# Mutating a minibinder against a bacterial CoF synthetase

The target was a bacterial CoF synthetase, possibly a single domain of it.

Target sequence: MKLALSRKNLWEKIPPWGKRGLAGVLEWIPPQWLLGARFRRGIAFLRTAQWWSSEQARAYQGRQLQRICRLAYDNSRFYRDLFATHGCCPDDLRGPEALVHLPTIDKESIRENLEDMCCTSTGRANVDYVSTGGTGGTPLRFYIGAERSTVEYAHLVMSWARAGYRLTYPLAVLRGQPVGEDRTGLRHEYDPLLRRHYYSNYHMTDENMGRYLDHMSTIGPCFLHVYPS

Starting minibinder, 84 residues: SVKEQIEELLNILLRAIRYLIRKGYNKIEAKVVFTSERGQVVLELDITAINGEITIEVRGVSTRGLPPDDEEITMMVQLRPSKR

The site centred on a target strand, Phe223 to Val226, and the loop after it, Tyr227 to Ser229. Binder strand 4 paired with that strand, while binder helix 1 lay against the loop and the target region from Met204 to Asp214. Binder strands 1 to 3 met the target helix carrying Leu156, Ser159 and Arg162.

All structures and binding effects were computed rather than measured, and may be mistaken.

## 1. Y19K

Y19K left a weaker predicted binder. In binder helix 1, Tyr19 had rested against target Gly210, Leu213 and Asp214 and hydrogen-bonded to that aspartate. Lysine could in principle pair with the acid, but the variant could not be placed reliably on the target, suggesting that charge was no substitute for the ring. The starting sequence remained the working design.

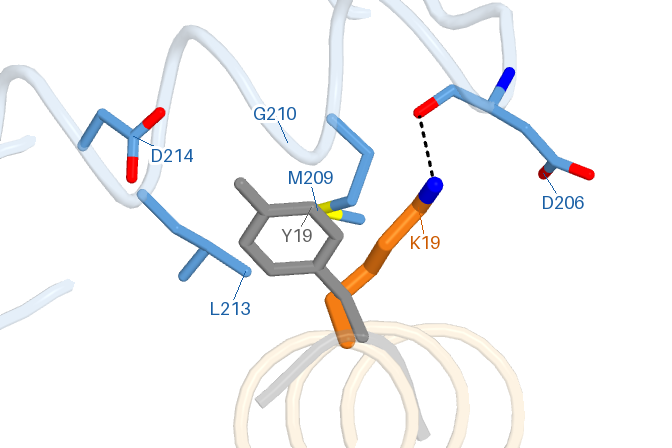
Y19K, with the old side chain in gray, the new one in orange, and target residues including Gly210, Leu213 and Asp214 in blue. Throughout, dashed lines are the polar contacts of just the one model drawn; the text goes by what most predictions agree on, which may be fewer bonds.

## 2. E8L

Mutant E8L showed diminished target binding in the model and was dropped. Glu8, in binder helix 1, had touched target Pro228 and Ser229, hydrogen-bonding to both the backbone and side chain of the serine. A leucine side chain cannot make those bonds, a likely cause of the loss, although no dependable complex was available to inspect.

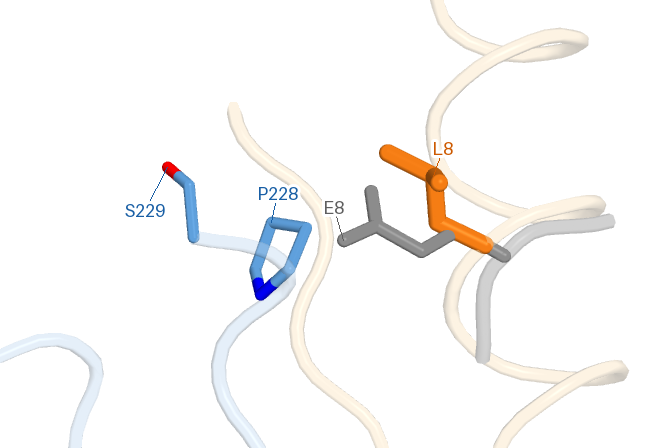
E8L beside target Pro228 and Ser229.

## 3. I12T

For the I12T variant, the predicted affinity held about steady. Binder Ile12 had reached from helix 1 to target Met204 and Val226, whereas the smaller threonine reached only Val226. Neighbouring changes may have balanced out: binder Leu9 gained target Tyr227, for example, while binder Ala16 lost target Leu213. The working design kept Ile12.

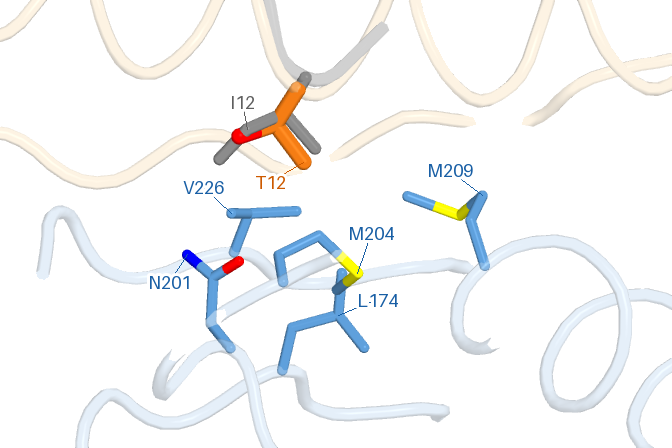
I12T with target residues including Met204 and Val226.

## 4. A16Y

Here A16Y was examined, and computed binding was greatly diminished by it. The methyl group of binder Ala16 had sat against target Leu213. Tyrosine probably needed more room than this face of helix 1 offered, and the variant yielded no trustworthy bound structure. Alanine stayed.

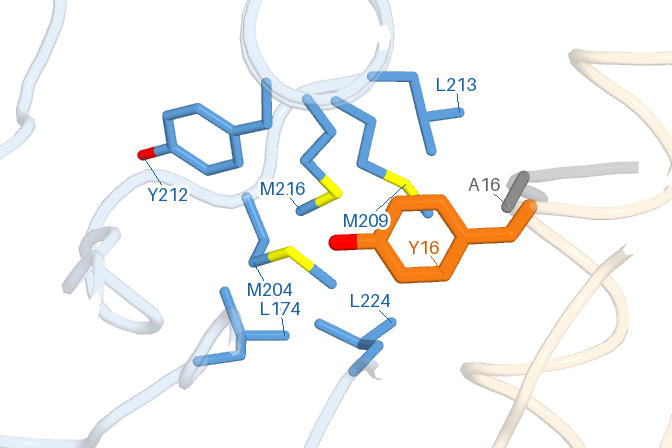
A16Y among target residues including Met209, Leu213 and Leu224.

## 5. N26P/V58P/M76L

With N26P/V58P/M76L, the binder was expected to bind more tightly. On binder strand 4, Met76 had contacted target Trp160, Tyr165 and Phe223. Leu76 kept the tryptophan and phenylalanine and exchanged the tyrosine for target His225. Elsewhere, binder Lys31 eased away from target Ala163, and binder Thr74 lost its hydrogen bond to target His225.

Binder positions 26, in a loop, and 58, in strand 3, had no persistent target contact before or after. Branched leucine may have fitted the aromatic patch better, or the prolines may have restricted the backbone usefully, but their contributions could not be separated. All three mutations entered the working design.

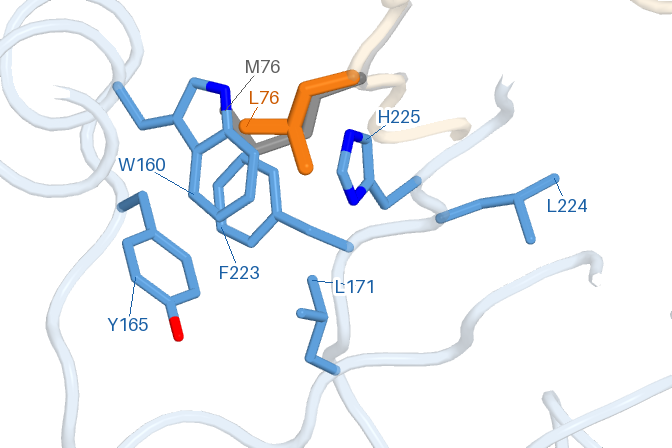
M76L with target residues including Trp160, Tyr165, Phe223 and His225.

## 6. E8Q/K31M/M75Y

E8Q/K31M/M75Y left the binder much weaker in the prediction, without a credible binding mode. Binder Glu8 had hydrogen-bonded to target Ser229, while binder Lys31, on strand 1, had only grazed target Ala163. Met75, on binder strand 4, had both packed against target Val226 and paired with its backbone. A bulky ring there might have disturbed the pairing, though removing the charge at position 8 could also have mattered. None of the mutations was kept.

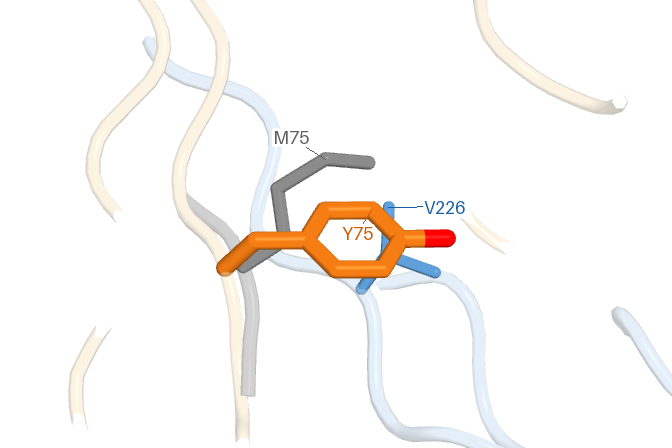
M75Y beside target Val226.

## 7. Q40Y

Mutant Q40Y showed enhanced target binding in the calculation. On binder strand 2, Gln40 had contacted target Ser159 and Arg162, hydrogen-bonding to the serine backbone and to the arginine. Tyr40 gave up the bond to the serine but kept the rest, and binder Arg15 gained packing against target Met204, Thr205 and Asp206. Tyrosine plausibly suited the target arginine by offering a broad, flat surface along with a polar tip. Q40Y joined the working design.

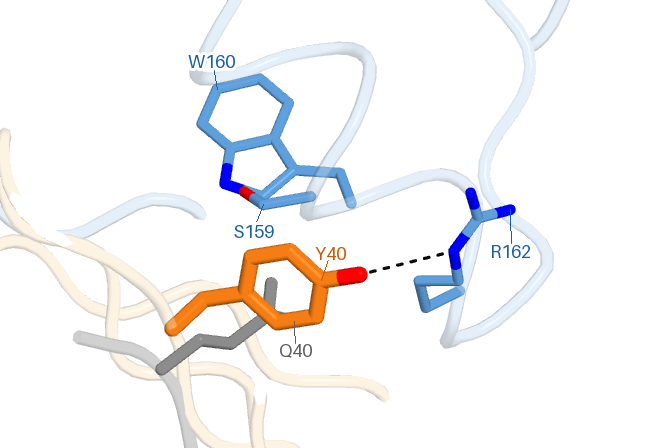
Q40Y with target Ser159, Trp160 and Arg162.

## 8. R64K

For the R64K variant, the modelled affinity was essentially unchanged. Arg64, on binder strand 3, had leaned on target Gln50 and hydrogen-bonded to its backbone, while lying near the like charge of target Arg162. Lysine kept only the hydrogen bond, so reduced repulsion may have offset the lost packing. Arg64 was retained.

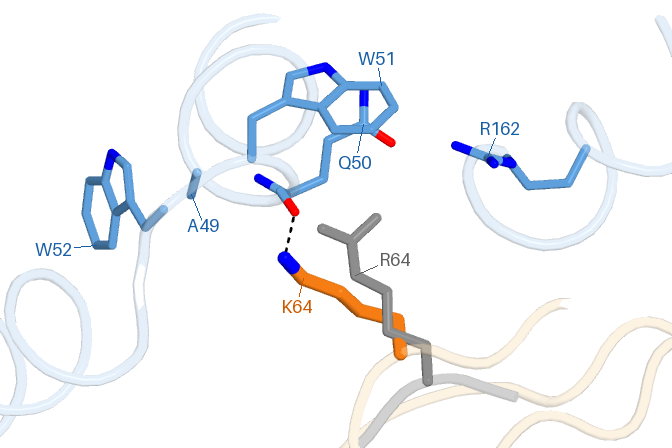
R64K with target residues including Gln50 and Arg162.

## 9. L9E/K31E/E72I

Here L9E/K31E/E72I was examined, and it reduced predicted binding. Leu9, in binder helix 1, had covered target Val226, Tyr227 and Pro228, but glutamate touched only the valine. The adjacent binder Glu8 lost its packing on the target loop and its bond to the Ser229 backbone. Binder position 31 loosened from target Ala163, and binder loop position 72 let go of target Tyr227. Placing a charge against a nonpolar patch was a plausible cost, though L9E was not tested alone. The set was discarded.

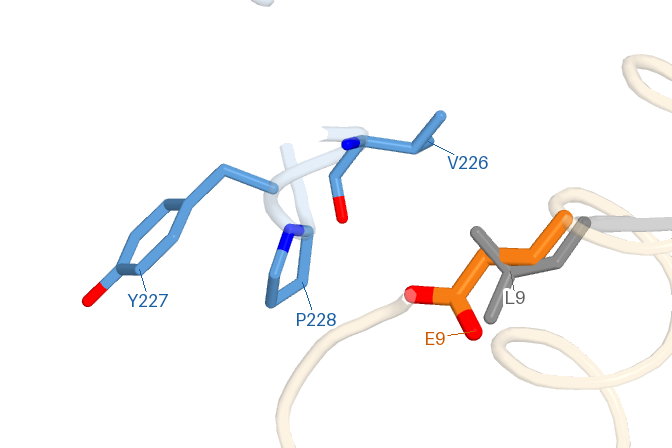
L9E facing target Val226, Tyr227 and Pro228.

## 10. Q5I/I12F/R15H

With Q5I/I12F/R15H, the binder was expected to bind about as tightly as the working design. All three positions lay in binder helix 1. Ile5 touched target Pro228 as glutamine had, and Phe12 extended beyond target Val226 to Leu174, Met204 and Met209. Binder His15 still met target Met209, but replaced arginine's salt bridge to target Asp206 with a hydrogen bond and lost the packing along target Met204 to Asp206. Gains at position 12 may have cancelled losses at 15. Nothing was carried forward.

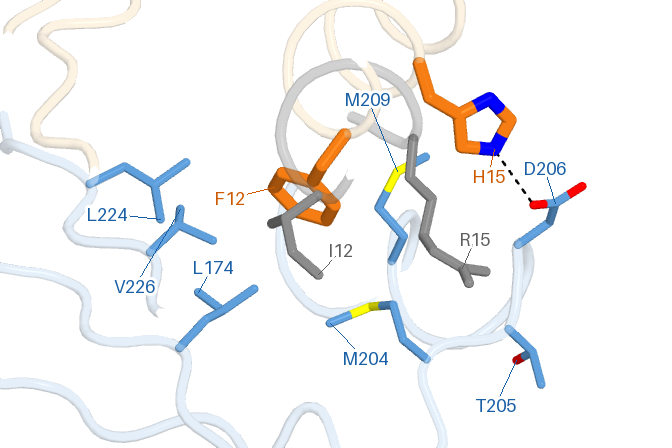
I12F and R15H with target residues including Leu174, Met204, Asp206, Met209 and Val226.

## 11. I12Y/E72M/M75N

I12Y/E72M/M75N made for a far weaker predicted binder and was rejected. Binder Tyr12 added target Leu174, Met204, Met209 and Leu224 to the existing Val226 contact, while binder Met72 lost touch with target Tyr227. Binder Asn75 made hydrogen bonds to target His225 and Val226, but the original backbone-to-backbone bond with Val226 was gone.

The added contacts did not translate into a gain. Altered strand pairing, or a tyrosine hydroxyl buried among nonpolar side chains, could have been responsible.

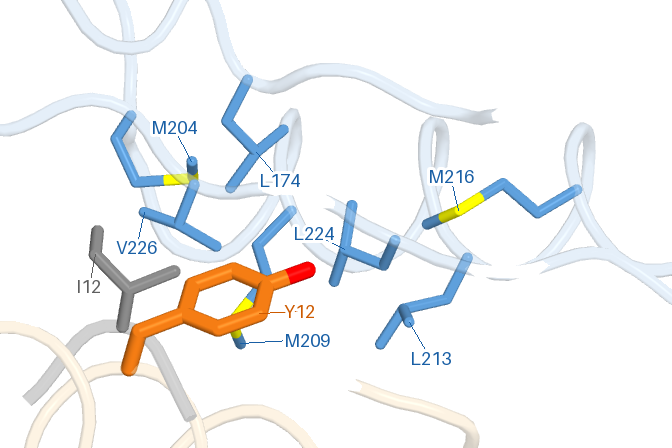
I12Y among target residues including Leu174, Met204, Met209, Leu224 and Val226.

## 12. T35M

Mutant T35M had sharply diminished binding in the model. Thr35, on binder strand 1, had sat against target Leu156 and Ser159 and hydrogen-bonded to the serine. Methionine contacted target Leu156 and Trp160 instead, and binder Arg15 traded its packing along target Met204 to Asp206 for a bond to the Met204 backbone. The short, hydroxyl-bearing threonine apparently fitted this target helix better than a long nonpolar chain, and it was kept.

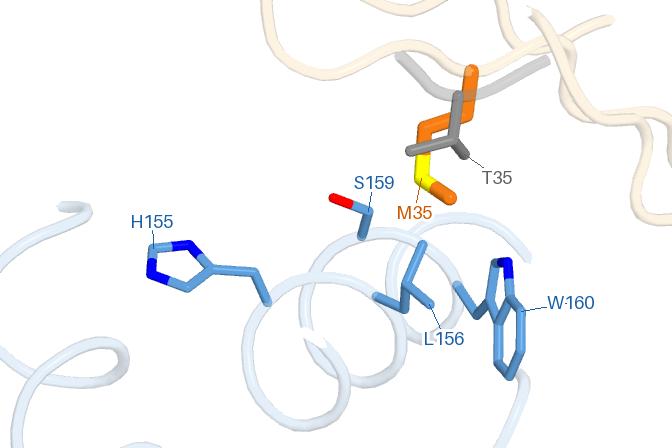
T35M beside target His155, Leu156, Ser159 and Trp160.

## 13. E72K

For the E72K variant, the computed affinity stayed roughly level. Binder Glu72 had touched target Tyr227, whereas lysine found no lasting partner. Tolerance of both the lost contact and the reversed charge suggested that this loop position contributed little, and pointed toward the other mutations as the causes in variants 9 and 11. The working design was unchanged.

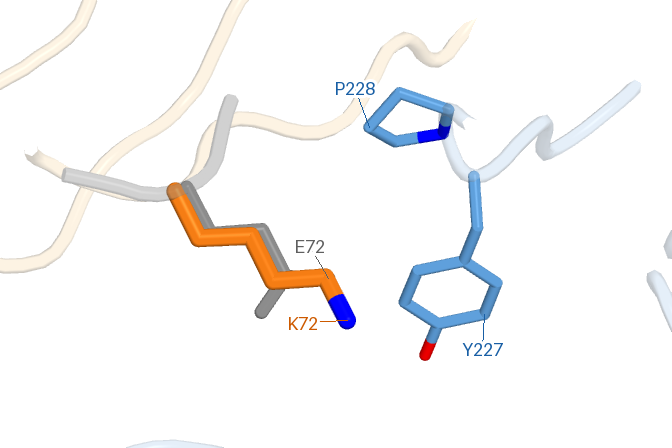
E72K near target Tyr227 and Pro228.

## 14. A16V

Here A16V was examined, and predicted binding fell. Binder Ala16 had contacted target Met209 and Leu213, but valine kept only the leucine. Binder Arg15 also rearranged as it had with T35M. Together with the larger loss for A16Y, this suggested a tight space in which extra bulk hindered the seating of helix 1. Ala16 remained.

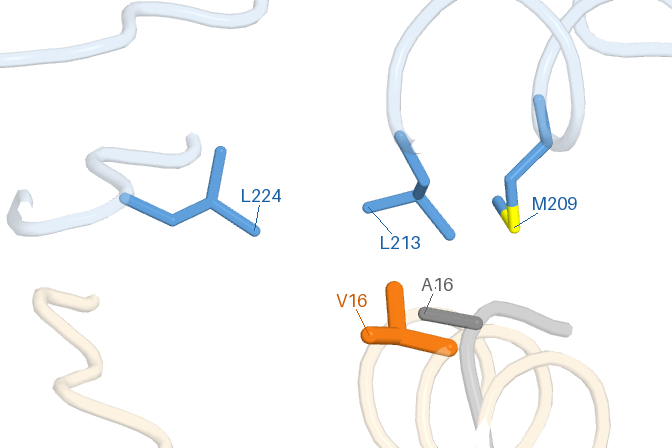
A16V with target Met209, Leu213 and Leu224.

## 15. R64Y/I73V/T74S

With R64Y/I73V/T74S, binding was expected to be about as tight as before. Binder Tyr64 lost target Gln50 but lay against target Arg162 without the former charge repulsion. Binder loop position 73 only brushed target Pro228 with either side chain. On binder strand 4, Ser74 kept threonine's contact with target Tyr227 and added packing and a hydrogen bond to target His225. These changes may have been minor or mutually offsetting, and they were not adopted.

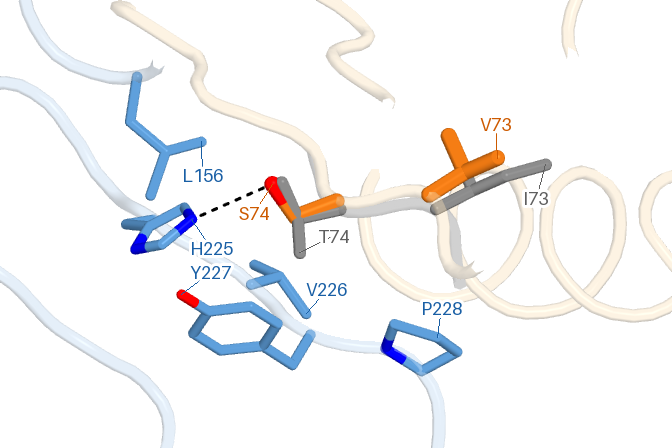
T74S and I73V with target residues including His225, Tyr227 and Pro228.

## The final design and what the target favored

The best design was variant 7, carrying N26P/Q40Y/V58P/M76L. It was predicted to bind far better than the starting design, with a confidently modelled interface.

Final sequence: SVKEQIEELLNILLRAIRYLIRKGYPKIEAKVVFTSERGYVVLELDITAINGEITIEPRGVSTRGLPPDDEEITMLVQLRPSKR

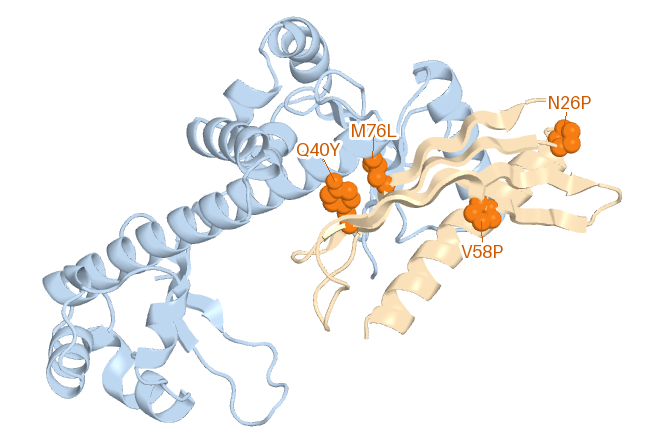
The final complex, with the target in pale blue, the binder in pale orange, and side chains that differ from the start as orange spheres.

Along binder helix 1, the predictions favored a hydrogen-bonding Glu8 for target Ser229, a small Ala16 against target Met209 and Leu213, and an aromatic Tyr19 reaching target Asp214. A nonpolar Leu9 probably helped too. Binder Arg15 and Lys23 formed salt bridges to target Asp206 and Asp214, respectively, though neither was mutated alone.

On the binder sheet, they favored a short, polar Thr35 at target Ser159 and Tyr40 against target Arg162. The best model also paired the backbones of binder Met75 and Val77 with target Val226 and Leu224, and set binder Leu76 against target Trp160 and Phe223. That leucine was supported only in combination with the two prolines.

Binder positions 64 and 72 tolerated change, and position 12 accepted threonine or, alongside other mutations, phenylalanine. The predictions argued against bulk at binder position 16, methionine at 35, leucine at 8 and lysine at 19. Less certainly, because the mutations came in groups, they also disfavored glutamate at 9, tyrosine at 12, and tyrosine or asparagine at 75.